The target is a bacterial DUF4258 domain-containing protein.

Target sequence: MSGPLVRIKRLILAGRYRFTDKATVERESDSLSEKDVLESIMNAQRIYKTINSTSPQKKTRREKLYVILSFNYDDILVYTKGKIDQEPDGSDTFYVLVSSKRSVYDKELRK

Starting nanobody, numbered sequentially along the chain: EVQLVESGGGLVQPGGSLRLSCAASGFTISSYVMSWVRQAPGKGLEWIGEIFPDGFTIYNPSLKSLVTISRDNSKNTLYLQMNSLRAEDTATYYCTANDLDDDDDDGVPKYWGQGTTVTVSS

Here is the predicted structure of the unmutated complex.
Amino acid sequence: MSGPLVRIKRLILAGRYRFTDKATVERESDSLSEKDVLESIMNAQRIYKTINSTSPQKKTRREKLYVILSFNYDDILVYTKGKIDQEPDGSDTFYVLVSSKRSVYDKELRK
Amino acid sequence: EVQLVESGGGLVQPGGSLRLSCAASGFTISSYVMSWVRQAPGKGLEWIGEIFPDGFTIYNPSLKSLVTISRDNSKNTLYLQMNSLRAEDTATYYCTANDLDDDDDDGVPKYWGQGTTVTVSS
């Protein structure tokens, strides 16, 4: 029942999310509030793609990074990349946004 | 070698309809997220929509009532149907493809066609 998009949305609704420093800098550079970004994720119908990547810090297991390209409620097209953190028992704890910014298409249209 | 070739552009009167084609070679379109984007003269890129491997489509809300994305997997061809065309729909139209498993490039599609130009004018 619980695909990754449902799990991500549940974590956001529970207030269990955070933005990395990189994601915060990107978001602020594009004048997006946290609300703008979270709305795009809550509005998403699909995960755009899933990246199986080794963490730069540790290489003991693969991480799944979820890319979402979605409009928020103000019709801003937002790009996010994030990961679901889990406890050792496999329970979800936080959604961690590692990237958040306006899509390149939205930046071009806003000029 | 991956190639995307758009066709079907041309001059059309306001209120008319047009179907663009994108013939793909070097990969199977049903394994990729396929998209249409356009660029009006002197403007930036505008995302039109996309079709996922399972056939699910997502559209730009501002264009949703005017366009339909479809594909014919047996011809490895992507389509964009446009209706009720207006002068502001004058643009070069590109098809794009992005691999589901590639490392992220900030949402920029990996493969682009050369584009086909649509001019809406009386």

All structures and binding changes described here were computed by prediction, and none was measured.

The first candidate carried V108I in the binder's CDR3, where valine rested against target V104. Predicted binding was about the same. Isoleucine kept that contact, and binder W112 now reached target Y105, but the slightly larger side chain apparently offered no real advantage. The starting design remained the parent sequence.

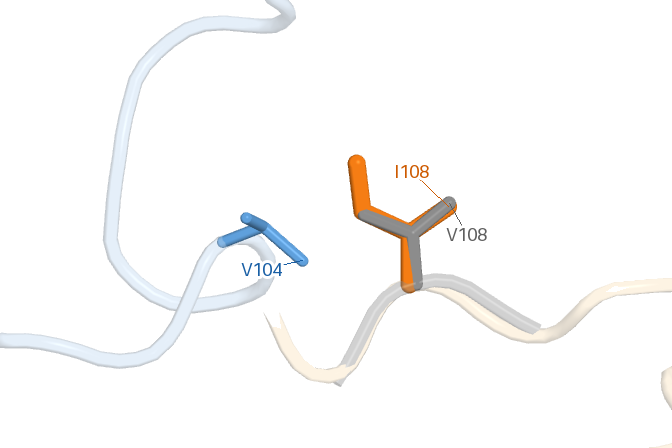
V108I beside target V104, with the old side chain in gray, the new one in orange and the target's residues in blue. Each close-up shows one of several predicted models, with close polar atoms joined by dashes; the text follows the consensus of the predictions, so the two can differ.

In CDR2, D54Y replaced an aspartate that formed a salt bridge with target R46. This candidate was predicted to bind worse and was dropped. It could not be placed reliably on the target, so its contacts were uncertain, though losing the charge pair was a plausible cause.

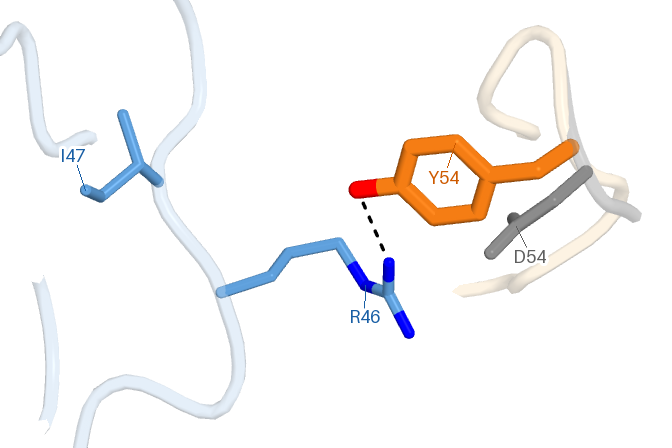
D54Y with target R46 and I47.

The CDR3 substitution N98I changed an asparagine that hydrogen-bonded to target Y48. The predicted effect was neutral, and asparagine stayed. Isoleucine lay against Y48 instead, while binder D103 gained contact with target I51 and binder L45 lost contact with target Y105. These gains and losses may have cancelled.

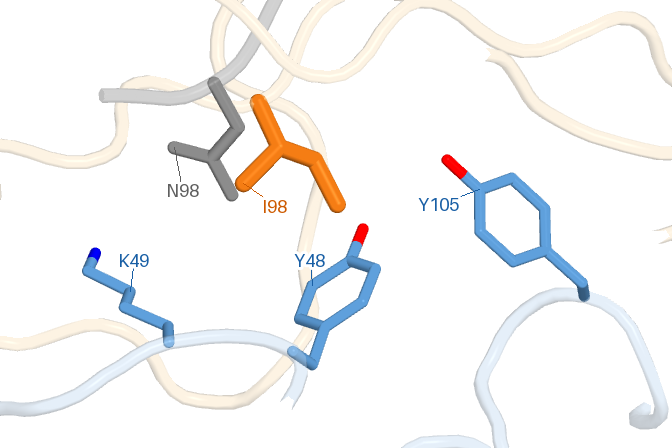
N98I with target Y48, K49 and Y105.

V33A shortened a CDR1 side chain that sat against target Y48. It was predicted to boost binding. Alanine only grazed the tyrosine, but binder E50 gained a hydrogen bond to it, and binder N98 settled against its side chain and hydrogen-bonded to target Y105. The smaller residue probably gave its neighbours room to fit better. V33A entered the parent sequence.

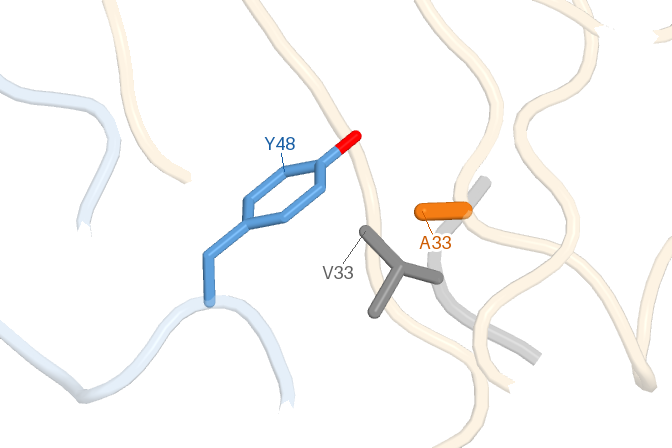
V33A beside target Y48.

L100D put an acid in place of a CDR3 leucine that leaned on target Y48 and K49. The predicted effect was strongly negative, so leucine was kept. Aspartate merely brushed target K49, T50 and I51. The hydrogen bonds from binder E50 to target Y48 and from binder T96 to target Y105 disappeared, as did the contact of binder I58 with target R46. Despite the nearby lysine, this site seemed to need a nonpolar surface, which can cover both an aromatic ring and lysine's hydrocarbon stem.

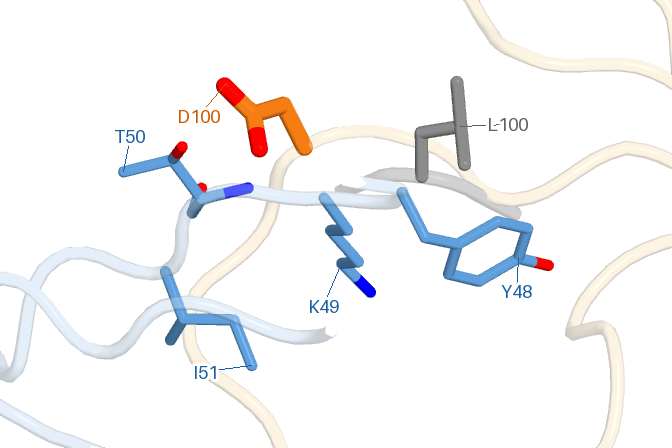
L100D with target Y48, K49, T50 and I51.

L100P exchanged the same leucine, with its hold on target Y48 and K49, for proline. This candidate was predicted to bind worse and was set aside. Proline left Y48 and scarcely reached K49, and binder E50, T96 and I58 lost the same contacts as before. New contacts from binder N98 and D105 to target K49 and from D105 to target Y79 did not compensate. Being nonpolar was apparently insufficient without leucine's reach, and proline may also have constrained the loop.

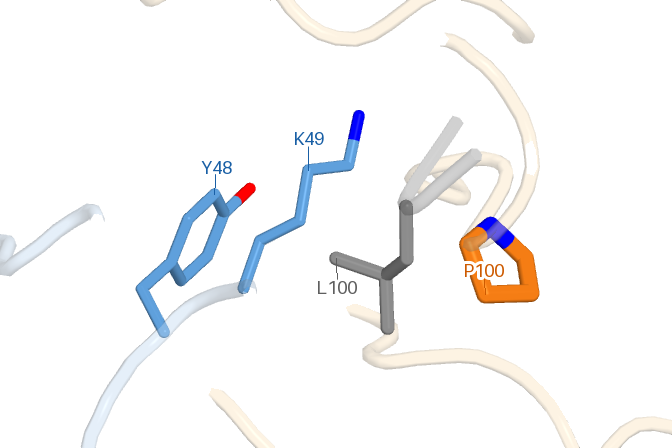
L100P with target Y48 and K49.

F52Y added a hydroxyl to a CDR2 ring that lay against target R46 and Y48. The substitution was predicted to diminish binding and was not kept. Tyrosine preserved both contacts, although binder D106 lost a salt bridge to target K81. The local contacts did not explain the result; one possibility was the cost of partly burying a polar group.

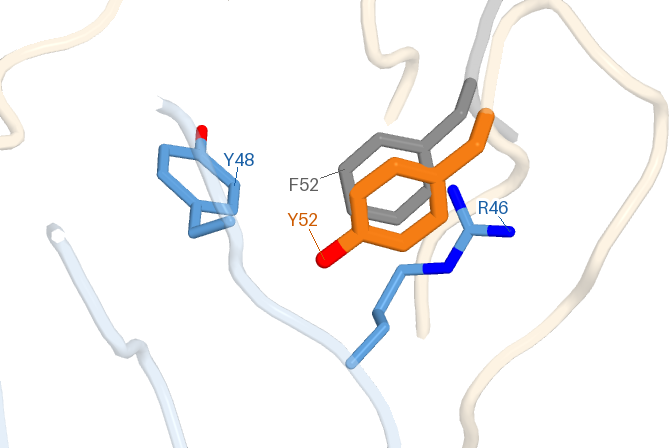
F52Y with target R46 and Y48.

T96I removed the hydroxyl from a CDR3 threonine that hydrogen-bonded to target Y105. Predicted binding hardly moved, and the parent sequence stood. Isoleucine made only glancing contact with Y105, while binder D106 lost its salt bridge to target K81 and its close fit against target K101. The threonine's hydrogen bond therefore seemed dispensable.

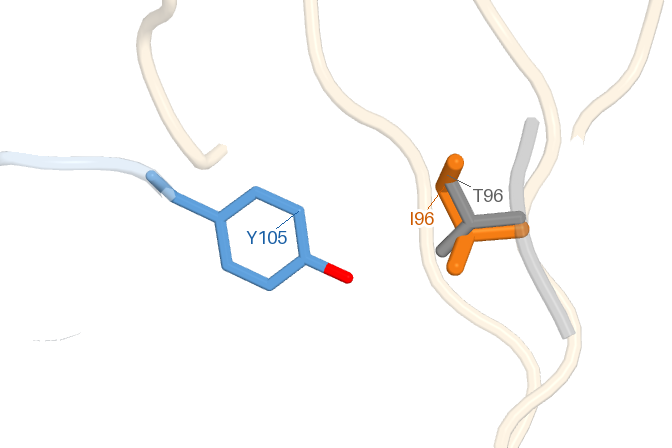
T96I beside target Y105.

D102R reversed the charge of a CDR3 residue that made a backbone hydrogen bond with target K49. The candidate was predicted to bind about as well as the parent sequence and was not adopted. The bond survived, presumably because it did not depend on the side chain. Binder D106 again lost its salt bridge to target K81, suggesting that this pairing mattered little.

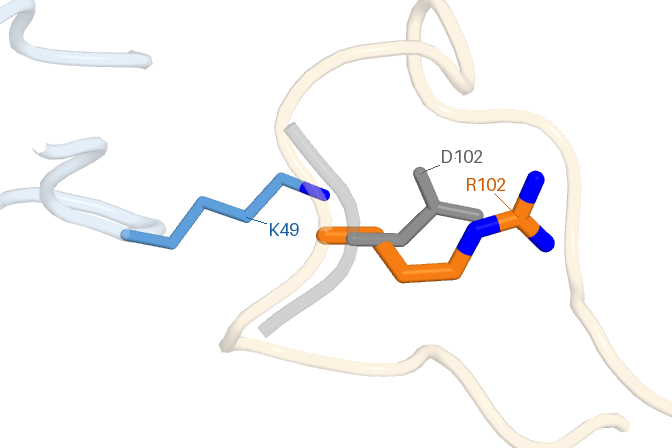
D102R beside target K49.

G107L placed a branched side chain on a CDR3 glycine that only skimmed target Y79, V104 and Y105. The predicted effect was positive. Leucine nestled among target Y48, V67, L69 and Y79, probably filling a hydrophobic hollow that glycine had left empty. Binder A33 closed on Y48 and binder D106 hydrogen-bonded to Y79, although the hydrogen bond from binder N98 to Y48 and the salt bridge from D106 to target K81 were lost. G107L joined V33A in the parent sequence.

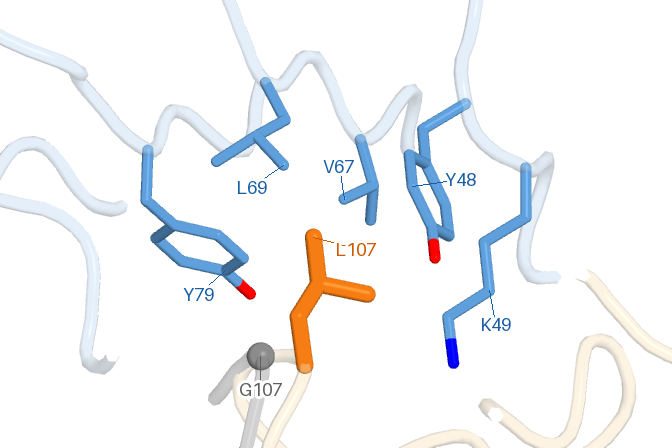
G107L with target Y48, K49, V67, L69 and Y79.

S31D introduced a negative charge at a CDR1 serine with no consistent target contact. It left predicted binding essentially unchanged and was not carried forward. Aspartate found no steady partner either, as would be expected for a position outside the interface.

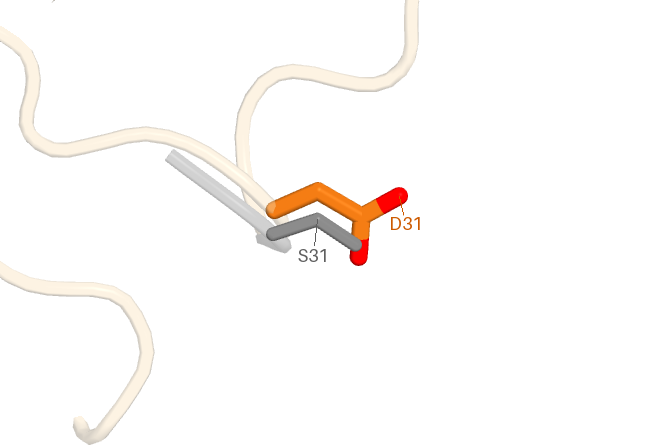
S31D, with no target residue close enough to be drawn.

Also in CDR1, S35V replaced a serine that lightly touched target Y105. This candidate was predicted to bind better. Valine pressed against the tyrosine, and binder N98 both moved against Y105 and regained its hydrogen bond to target Y48. A compact nonpolar side chain likely complemented the aromatic ring better than the small, polar serine had. S35V was added to the parent sequence.

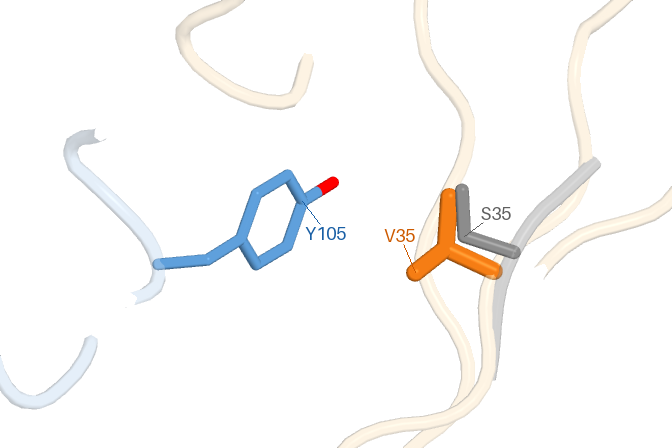
S35V beside target Y105.

D103E lengthened an acidic CDR3 side chain that rested on target I51. The predicted effect was negligible, so aspartate stayed. Glutamate maintained the contact, and binder D104 gained a salt bridge with target K81. Such a bridge may add little if water competes for both charges.

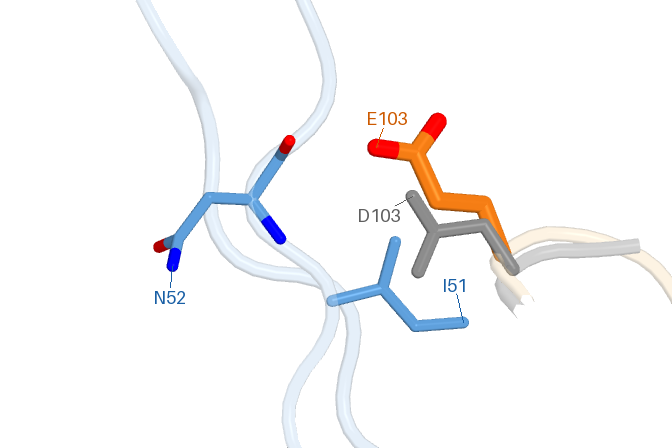
D103E with target I51 and N52.

D103I swapped the same aspartate beside target I51 for a hydrophobic residue. Predicted binding was again level with that of the parent sequence, which was retained. Isoleucine touched I51, and the bridge between binder D104 and target K81 appeared here too. With acidic and nonpolar side chains faring alike, the contact was probably peripheral.

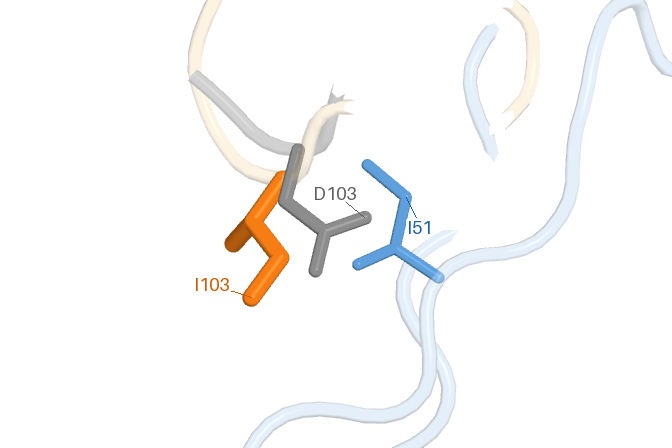
D103I beside target I51.

A33P revisited the CDR1 alanine, which now sat snugly against target Y48. The predicted effect was negative, and alanine was kept. Proline still met Y48 and nothing changed elsewhere, so the contacts gave no explanation. Since valine had also fared worse than alanine, the position may have had little room for bulk, and proline could have strained the backbone as well.

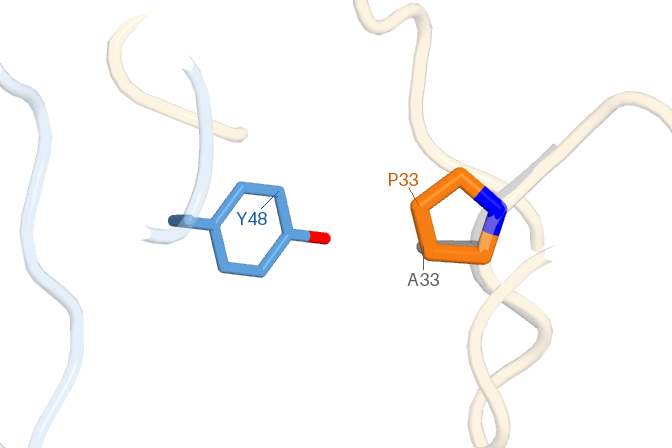
A33P beside target Y48.

P109M put a flexible chain in place of a CDR3 proline that lay against target Y105. It was predicted to diminish binding sharply and was discarded. Methionine still contacted Y105, but binder T96 lost its hydrogen bond to that residue, binder N98 no longer pressed against it, and binder A33 loosened from target Y48. Proline's rigid ring probably held the loop in a shape that supported these contacts.

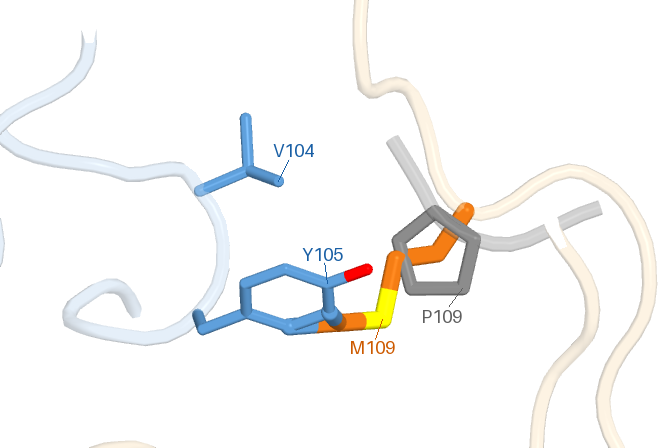
P109M with target V104 and Y105.

P109R replaced that proline next to target Y105 with a long, positively charged residue. This candidate too was predicted to bind far worse, and proline stayed. Arginine kept contact with Y105, but binder A33, T96 and N98 suffered the same losses, which a new salt bridge from binder D105 to target K81 did not offset. Similar damage from chemically different replacements pointed to the loss of proline itself.

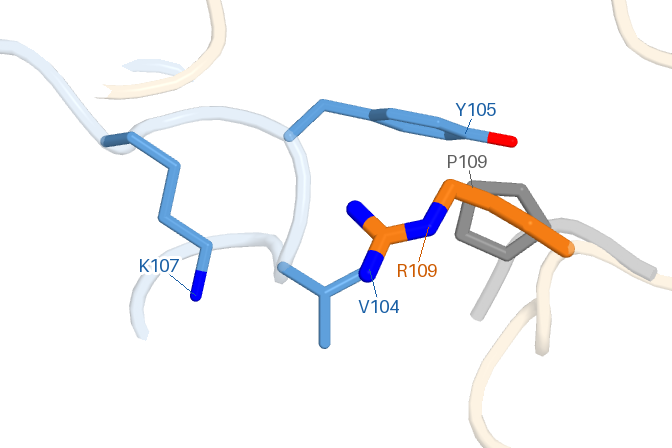
P109R with target V104, Y105 and K107.

D105A trimmed a CDR3 aspartate that formed a salt bridge with target K49. The substitution was predicted to diminish binding and was left out. Alanine had no lasting target contact, and the loop changed partners: the backbone hydrogen bond to K49 passed from binder D99 to L100, binder D103 paired with K49, and binder D106 paired with target K81. The original arrangement around K49 was apparently more favourable than these replacements.

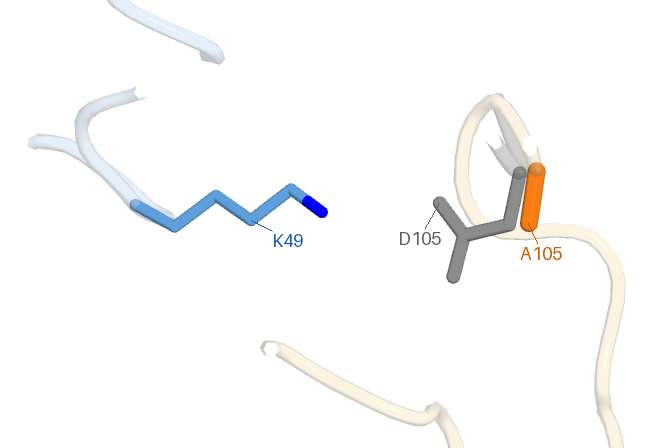
D105A beside target K49.

D54Y was then tried in the updated parent sequence, where the CDR2 aspartate still formed its salt bridge with target R46. The predicted effect was strongly negative, and the substitution was rejected. Tyrosine made no stable contact with the target. Together with the earlier result, this suggested that an aromatic ring could not stand in for the negative charge opposite R46.

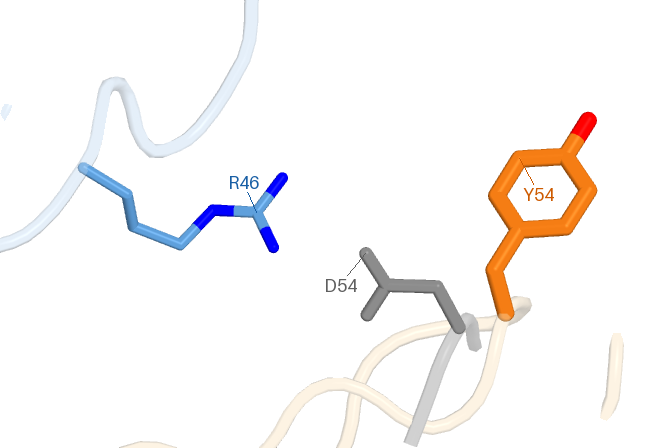
D54Y beside target R46.

The best design overall combined V33A, S35V and G107L. It was predicted to bind far better than the starting nanobody, and its interface was modelled with confidence.

Final sequence: EVQLVESGGGLVQPGGSLRLSCAASGFTISSYAMVWVRQAPGKGLEWIGEIFPDGFTIYNPSLKSLVTISRDNSKNTLYLQMNSLRAEDTATYYCTANDLDDDDDDLVPKYWGQGTTVTVSS

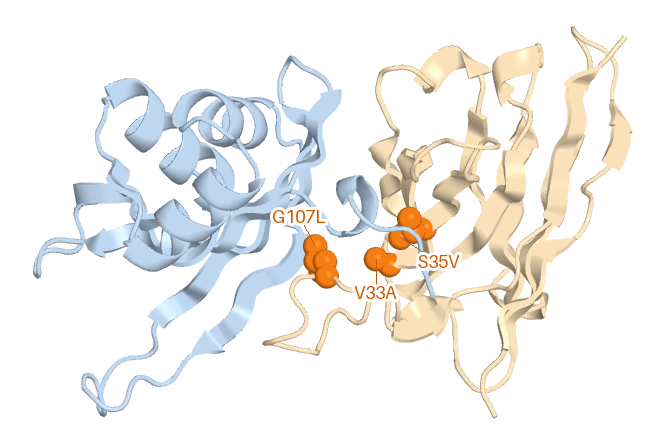
The final complex, with the target in pale blue, the binder in pale orange and the side chains that differ from the start as orange spheres.

Against this target, the predictions favoured a close nonpolar fit around its Y48 and Y105. On the binder, that meant leucine at 107 for the patch formed by target Y48, V67, L69 and Y79, valine at 35 against Y105, a small alanine at 33 beside Y48, and leucine at 100 across target Y48 and K49. They also favoured proline at binder position 109, probably for loop shape, phenylalanine at 52, and aspartates at 54 and 105 facing target R46 and K49, respectively. The binder's framework W47 contacted target F71, L77 and Y105 in both the starting and final designs, but was never varied.

The substitutions tried at binder positions 31, 96, 98, 102, 103 and 108 made little predicted difference, and an extra salt bridge to target K81 was no guide to improvement. The predictions argued against replacing binder P109, putting aspartate or proline at 100, using valine or proline at 33, adding a hydroxyl at 52, or giving up the negative charge at 54 or 105.